Nanobody recognition of an ice-binding protein

The target is an ice-binding protein, with the sequence: MLSHSVLSLGSLLLALNFHGADSATTPLVDENPRPVVLLGTAGDFAILTKTGVTTTGVTDVTGDMGTSPIAAAALTGFSLTIDSTNTFSLSTHVTGKLFAASYTSPTPSKMTTAISDLVTACKDAAGRVNPDVLDLGAGTIDGLTLAPGLYKWGSSVDFTKLTFKGKDLAQGADPVWILQVTGDLIVGAGAIVTLTNGALAKNIFWQVAGSTTLHTTAAMKGIILCAKSIVFQTGSSLNGKALAQTAVTLDATTIKDVKDATIVKV

The starting nanobody, numbered sequentially along its chain, is: QWQLVESGGGLVQAGGSLRLSCTASGFTISTFDMGWYRQTAGNEREWVAFITNDGRADYADSVKGRFTISRDNAKNTVYLQMNSLKPEDTAVYYCAAFDRKTLEFSWGQGTPVTVSS

The two are predicted to dock like this:
């Protein structure tokens, strides 16, 4: 796998094999990027749920959110102001639009399509086979540095510090992480996620078969595809998407959506 | 230029108290969530306390009931009152500012605290 350039053959391999500052185990064997999980129209949302979104405290969401098939009454704590078209609402807690299945056409079909696309994305992410890494840390991954690839845990996963370190891939390819969690995802209090060397939050996909909890002040990054609920405890944050097949709960939470970023040549 | 400067660390006997301060310059903390982290040699930085921009505070279980975080936006300063100190509280204490607009952390240089038995 030394085909791409005359990068000093010893320098990179030595850094990975002999001189890595990280204690984490990272795969060196998969030089092919995994394809991103295509979100379809679910990708238009910072928050997407089937059974509602509830907020308390000073929550600030940048991006659109929606819920279906439940009605707008399940968007709780936002003090909604419906638009004159009756197709979306606004809230002082949200820089963006709030959609629900109970609003006027075309919103019901928009939301049905977005939820169908969420279910499809969850199945795609869960169905990826031949993981590069199995059961890393027995589910406790505090302080680890993850190389791009497909990770699978047969358990829950917890951490309070995690680094995603990218990699130069075939000319211009962005690194991708797909993280299959069979149990719950537990992002511990005060947690910090660090992105280095070309890692982008839009290319980190957490497929969670259980529930997800971001504990007090946890600062998370990535796209969360959750089969159950996502709970944001006090002061927690996400740079990414919270896409849940049940509900999302917010408490003094900050969420900033991720969209296709302009590539900036360094 | 943006800076966070911690002060108030030092050597203290077990059972004693210290008050840490963190003053920001180059920006105002009023829209930031503020926190304290600590680190011992060979270990990851550990969250200690957090206070939201509107004053809601929370604490790690290991310090709950003994430590109190507060903020004084007029003085651009956050405090950590540490009571009933134990030898396991020995660490370098870092002030952190979390920008809700960028989701980025800014860190101070740290202030060492040593609790002798």
């Amino acid at each position: 796998m030394l085909s791409h350039s005359v990068l000093s053959l010893g320098s990179l391999l030595l850094a990975l094999n002999f001189h890595g500052a990280d204690s984490a185990t990272t795969p060196l064997v998969d030089e092919n990027p995994r394809p991103v999980v295509l979100l379809g129209t679910a990708g238009d949302f910072a928050i997407l749920t089937k059974t509602g979104v509830t907020t308390t405290g000073v929550t600030d969401v940048t991006g659109d959110m929606g819920t279906s098939p439940i009605a707008a009454a399940a968007l709780t704590g936002f003090s909604l102001t419906i638009d004159s078209t009756n197709t979306f609402s606004l809230s002082t807690h949200v820089t963006g639009k709030l959609f629900a299945a109970s609003y006027t056409s075309p919103t019901p079909s928009k939301m049905t399509t977005a939820i169908s696309d969420l279910v499809t994305a969850c199945k795609d992410a869960a169905g990826r086979v031949n993981p590069d890494v199995l059961d890393l840390g027995a589910g406790t991954i505090d302080g680890l540095t993850l190389a791009p690839g497909l990770y699978k845990w047969g358990s829950s996963v917890d951490f309070t510090k995690l680094t995603f370190k990218g990699k130069d891939l075939a000319q211009g390819a962005d690194p991708v992480w797909i993280l299959q969690v069979t149990g719950d995802l537990i992002v511990g209090a005060g947690a910090i996620v660090t992105l280095t060397n070309g890692a982008l939050a839009k290319n980190i996909f957490w497929q969670v078969a259980g529930s997800t909890t971001l504990h007090t002040t946890a600062a998370m990054k990535g796209i969360i595809l959750c089969a159950k609920s996502i709970v944001f405890q006090t002061g927690s944050s996400l740079n990414g998407k919270a896409l849940a097949q049940t509900a999302v709960t917010l408490d003094a939470t900050t969420i900033k959506d991720v969209k296709d970023a302009t590539i900036v040549k360094v | 230029q943006w800076q966070l400067v911690e002060s108030g660390g030092g050597l203290v006997q077990a059972g004693g108290s210290l008050r840490l301060s963190c003053t920001a310059s180059g920006f105002t903390i009023s829209t930031f969530d503020m926190g304290w982290y600590r680190q011992t040699a060979g270990n990851e930085r550990e969250w200690v306390a957090f206070i939201t921009n509107d004053g809601r505070a929370d604490y790690a279980d290991s310090v709950k009931g003994r430590f109190t975080i507060s903020r004084d936006n007029a003085k651009n300063t956050v405090y950590l009152q540490m009571n009933s100190l134990k030898p396991e509280d020995t660490a370098v204490y870092y002030c952190a500012a979390f920008d809700r607009k960028t989701l980025e952390f800014s860190w101070g240089q740290g202030t060492p605290v040593t609790v002798s038995s």

None of these binders has been made or assayed, and all structures and effects on binding are predictions.

1. The substitution L to D at position 103, in CDR3, is strongly disfavored by the calculation. In the starting design the leucine lies against target residues N239, T254 and K256, whereas with aspartate the binder cannot be placed reliably. A nearby lysine might seem to invite an acid, but the cost of stripping water from a carboxylate probably outweighs that attraction.

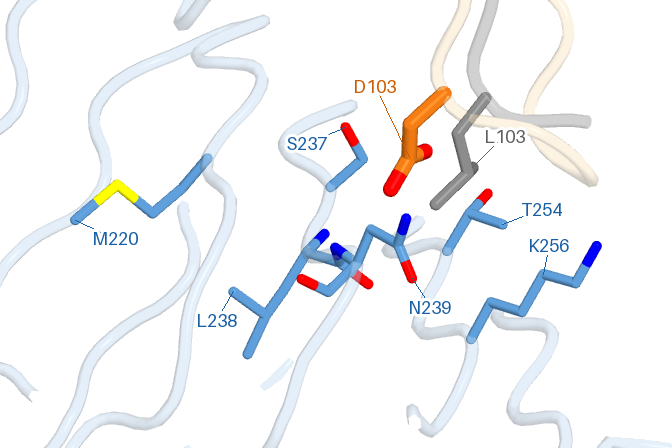
L to D at position 103, overlaid on the parent pose near target N239, T254 and K256, with the old side chain gray, the new one orange and target residues blue. Dashes in these pictures mark polar contacts in a single prediction; only those that persist from model to model count as bonds in the text.

2. Changing F to N at position 98, also in CDR3, is predicted to weaken binding greatly. The phenylalanine rests on target S237, and the asparagine candidate has no dependable pose. A small amide presumably cannot replace the broad nonpolar surface of the ring.

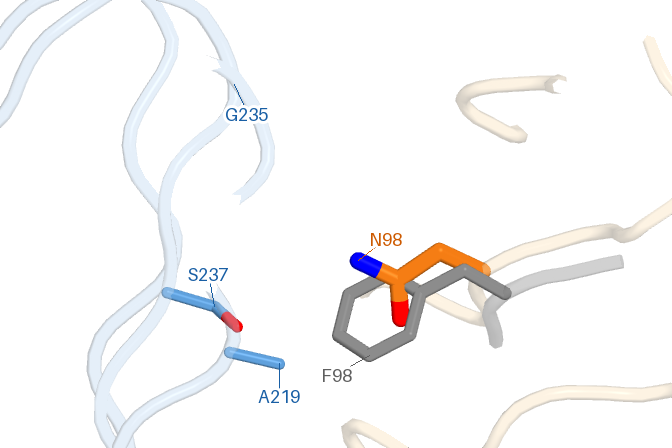
F to N at position 98, with target A219, G235 and S237.

3. This candidate combines F to N at position 98, R to K at position 100 and L to D at position 103, and is heavily disfavored. Binder R100 originally forms hydrogen bonds with target T254 and the backbone of target V58. No trustworthy complex emerges, and because the other substitutions are each damaging alone, the lysine cannot be judged.

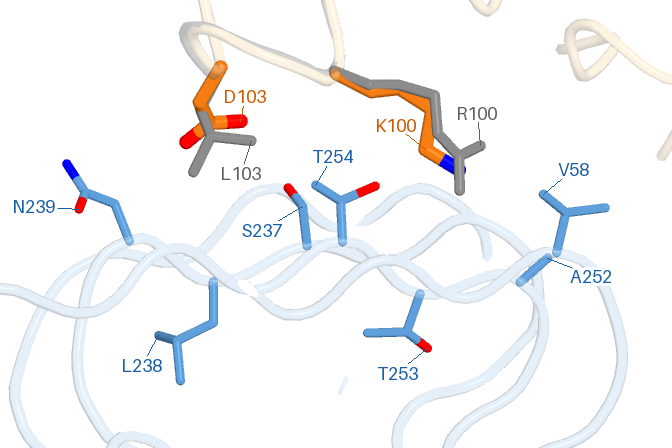
L to D at position 103 and R to K at position 100, overlaid on the parent pose near target V58, N239 and T254.

4. In CDR2, D to L at position 58 is predicted to strengthen binding. The aspartate only grazes target T216, while the leucine settles against target T217 and T234; binder L103 also gains contact with target L238. Threonine carries a methyl group as well as a hydroxyl, which may explain why this patch suits an aliphatic partner. The candidate becomes the parent sequence, the basis for further substitutions and comparisons.

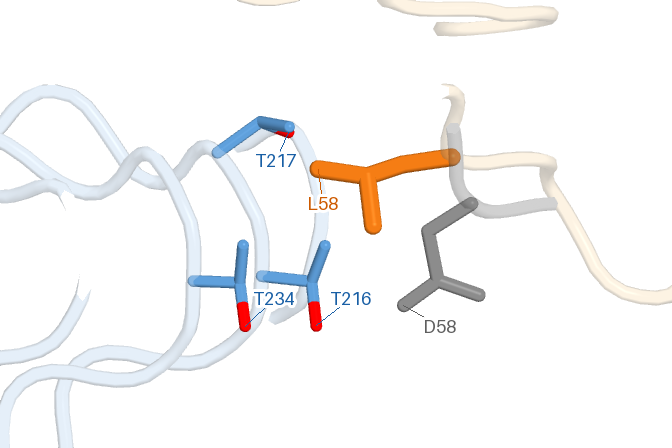
D to L at position 58, with target T216, T217 and T234.

5. The calculation strongly disfavors R to L at position 100. The arginine's hydrogen bond to the backbone of target V58 disappears, and the leucine only brushes target T254 and K256. The binder shifts, gaining a salt bridge from its E104 to target K221 but losing a hydrogen bond from its R56 to target T234, among other changes. The new contacts apparently do not make up for the arginine's reach and hydrogen bonding.

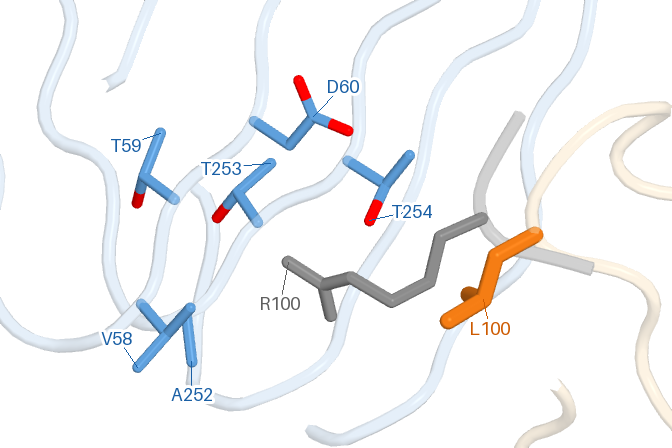
R to L at position 100, with target V58, D60 and T254.

6. A candidate with T to I at position 52, in CDR2, is favored by the calculation. The threonine has no consistent partner, and the isoleucine makes only glancing contact with target T234, G235 and A252. Elsewhere, binder Y37, W47 and F98 gain contacts, while binder R56, R100 and L103 lose some. Extra nonpolar bulk may help, though the contacts offer no clear explanation. I52 is carried forward.

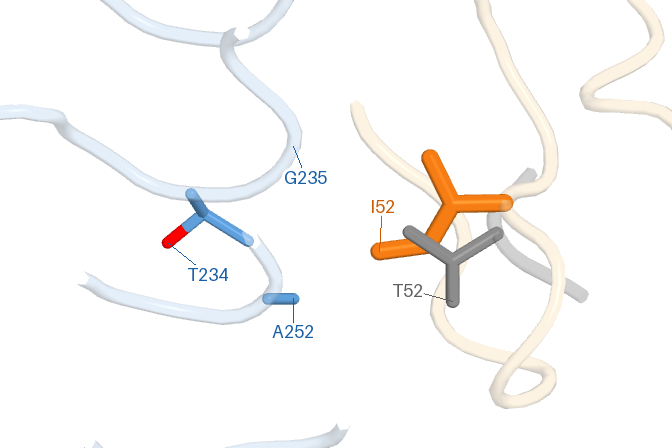
T to I at position 52, with target T234, G235 and A252.

7. Together, N to R at position 53, K to A at position 101 and L to V at position 103 are predicted to strengthen binding. In CDR2, the asparagine scarcely reaches target V58, whereas the arginine lies against it and forms a salt bridge with target D60. In CDR3, A101 preserves a hydrogen bond to target K256 because that bond uses the binder's backbone. V103 still meets target N239 and K256 but leaves target T254, which binder F98 now touches. Binder R100 also pairs with target D60 and regains its bond to the target V58 backbone, although binder Y37, E44 and F98 give up other contacts. Better charge pairing is a plausible cause, but no substitution can be credited alone. All three enter the parent sequence.

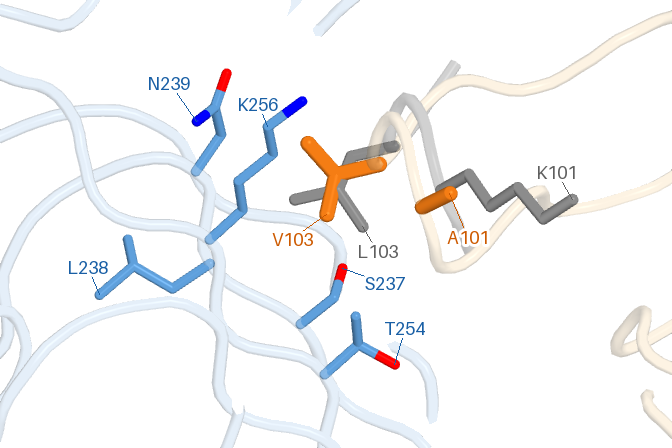
L to V at position 103 and K to A at position 101, with target N239, T254 and K256.

8. With V to Q at position 103, predicted binding weakens sharply. The valine contacts target N239 and K256. The glutamine keeps the former, loses the latter and adds hydrogen bonds to target S237 and the backbone of target L238. Packing is also lost between binder R53 and target V58, and between binder F98 and target T254. The new hydrogen bonds may do little more than replace those made with water, and this position again appears to prefer a nonpolar side chain.

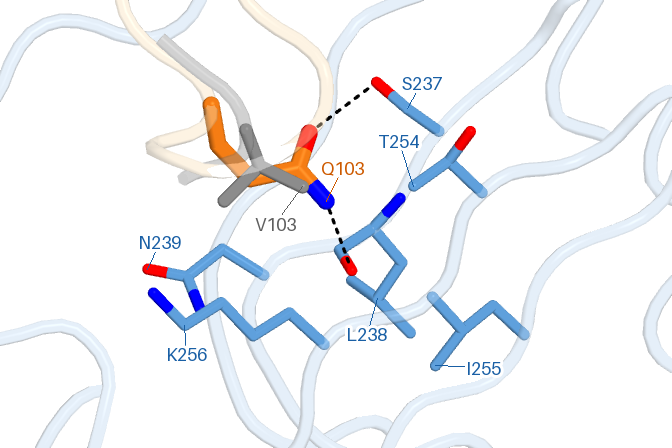
V to Q at position 103, with target S237, L238, N239 and K256.

9. The substitution R to Y at position 100 is disfavored by a wide margin. In the parent sequence the arginine forms a salt bridge with target D60 and hydrogen bonds with target T254 and the backbones of target V58 and A252. The tyrosine merely leans on target T254. A neutral ring supplies bulk, but it seems unable to stand in for a charged group that donates hydrogen bonds in several directions.

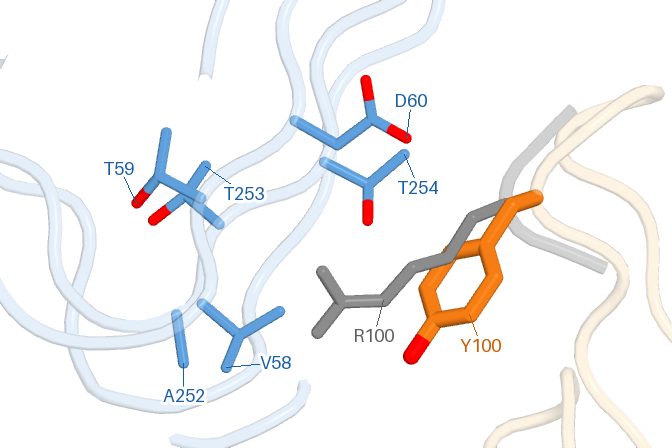
R to Y at position 100, with target V58, D60, A252 and T254.

10. Combining R to Y at position 56, F to L at position 98 and R to L at position 100 is predicted to weaken binding severely. In CDR2, Y56 stays against target T234 but lacks the arginine's salt bridge to target D251. Binder L98 hardly reaches target S237, and binder L100 retains only packing with target T254. Lost charge pairing probably contributes, although the individual costs cannot be separated.

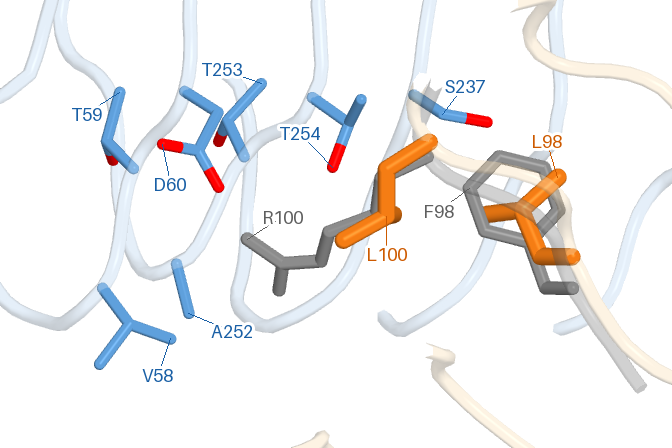
R to L at position 100 and F to L at position 98, with target V58, D60, S237 and T254.

11. A candidate bearing F to V at position 50, R to K at position 53 and F to P at position 98 is strongly disfavored. In the parent sequence, F50 of CDR2 covers target T217, R53 pairs with target D60, and F98 spans target S237 and T254. The candidate yields no reliable pose. Lysine conserves the charge, so the missing rings, or proline's constraint on the CDR3 backbone, are the likelier causes.

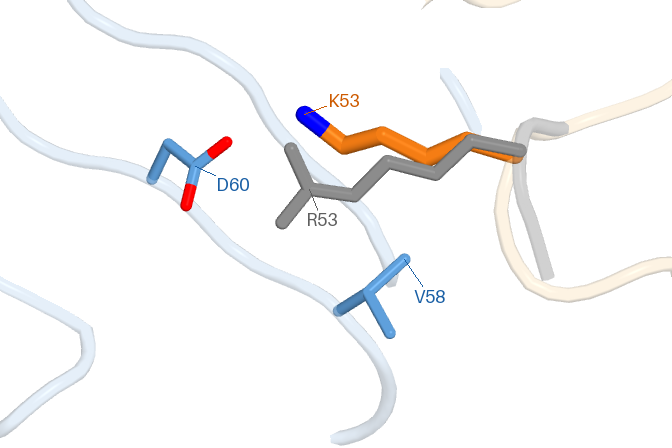
R to K at position 53, overlaid on the parent pose beside target V58 and D60.

12. The change L to D at position 58 is predicted to weaken binding. The leucine sits against target T216 and T234, while the aspartate touches and hydrogen-bonds to the first but loses the second. This reversal agrees with candidate 4 and suggests that nonpolar coverage of these threonines is worth more than an added hydrogen bond.

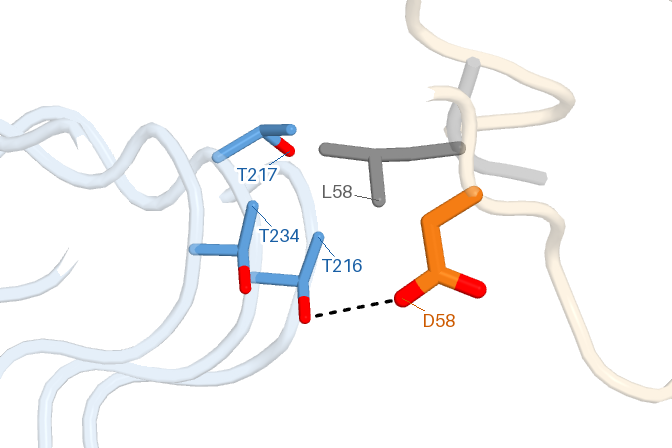
L to D at position 58, with target T216, T217 and T234.

13. Taken together, R to W at position 53, F to V at position 98 and F to L at position 105 are heavily disfavored by the calculation. They remove a charge that pairs with target D60, the ring on target S237 and T254, and another CDR3 ring on target I192 and A219. Any of these losses could matter, and the modelled complex is too uncertain to distinguish them.

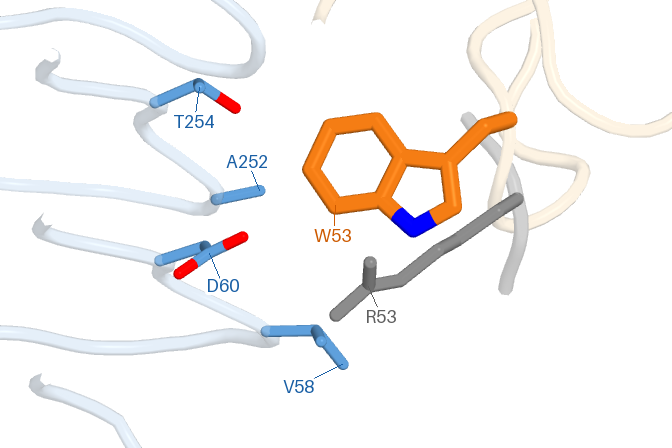
R to W at position 53, with target V58, D60, A252 and T254.

14. For I to N at position 52, the prediction is much weaker binding. The isoleucine only skims target V58, G235 and A252, yet with asparagine no convincing pose is found. Such light contacts do not explain so large an effect. One possibility is that a branched, nonpolar side chain here supports the shape of CDR2.

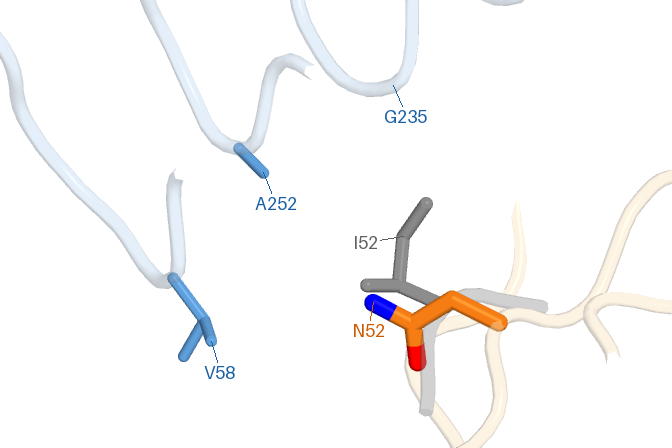
I to N at position 52, with target V58, G235 and A252.

15. In CDR3, T to G at position 102 is strongly disfavored. The threonine makes only marginal contact with target K256, and the glycine candidate cannot be positioned with confidence. Direct contact does not account for this result. Glycine may loosen the loop that presents binder R100 and V103.

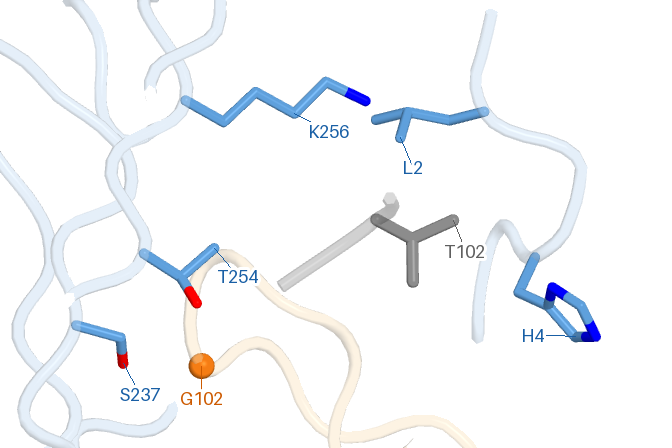
T to G at position 102, overlaid on the parent pose near target S237, T254 and K256.

16. Changing F to R at position 105 is predicted to weaken binding. The ring's contact with target I192 and A219 gives way to a hydrogen bond with the backbone of target T217. Binder Y37 and R53 gain hydrogen bonds to the target backbone, while binder R100 loses its bond to target A252. The polar gains seem insufficient to repay the loss of hydrophobic packing.

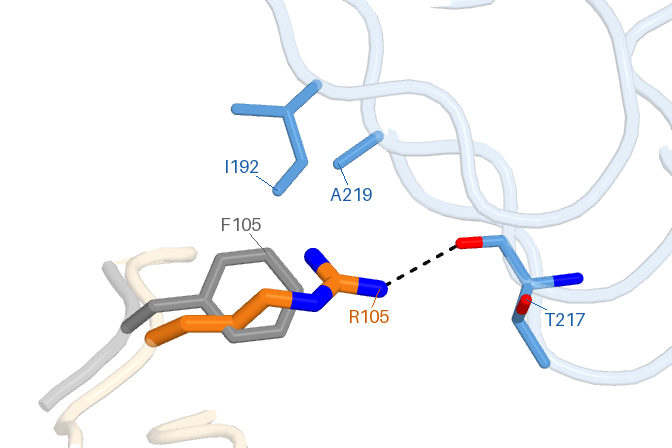
F to R at position 105, with target I192, T217 and A219.

17. The combination of R to K at position 53, L to V at position 58 and E to R at position 104 leaves predicted binding essentially unchanged. The lysine maintains the contact with target V58 and the salt bridge to target D60, and the valine still covers target T216 and T234. Position 104, in CDR3, has no steady partner with either charge. Conserving the chemistry at the contact positions appears to be enough, and the parent sequence is retained.

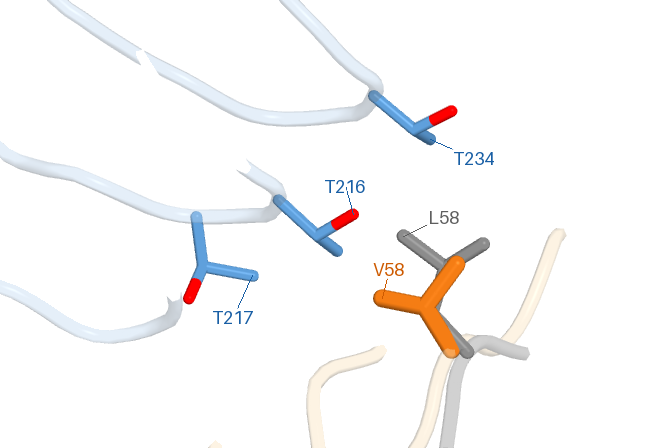
L to V at position 58, with target T216, T217 and T234.

The best design overall is candidate 7, which the calculation favors greatly over the start. It carries T to I at position 52, N to R at position 53, D to L at position 58, K to A at position 101 and L to V at position 103, and its interface is modelled with confidence.

Its sequence is: QWQLVESGGGLVQAGGSLRLSCTASGFTISTFDMGWYRQTAGNEREWVAFIIRDGRALYADSVKGRFTISRDNAKNTVYLQMNSLKPEDTAVYYCAAFDRATVEFSWGQGTPVTVSS

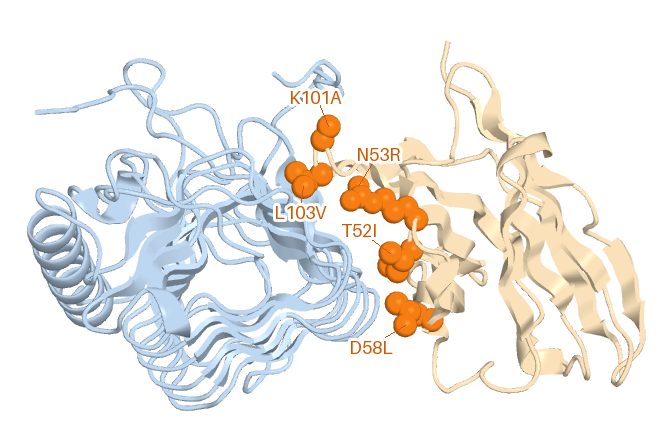
The final complex, with the target pale blue, the binder pale orange and the side chains that differ from the start as orange spheres.

Against this target, the predictions favor nonpolar coverage of a threonine-rich surface, together with positive charges that reach its aspartates. Binder position 100 calls for arginine, which engages target D60, T254 and the nearby backbone. Arginine or lysine at position 53 also pairs with target D60, and binder R56 pairs with target D251, although neither position is varied alone.

The favored nonpolar residues are isoleucine at binder position 52, leucine or possibly valine at 58, valine or leucine at 103, and phenylalanine at 98 and 105. Other aromatic residues extend the modelled interface: framework Y37 and W107 meet target I192, while framework W47 and F50 of CDR2 meet target T217. Their separate contributions are untested.

The predictions argue against acids at binder positions 58 and 103, amides at 52, 98 and 103, arginine at 105, glycine at 102, and leucine or tyrosine at 100. Wherever a candidate here trades a nonpolar side chain for a polar one, it is disfavored, even when new hydrogen bonds form.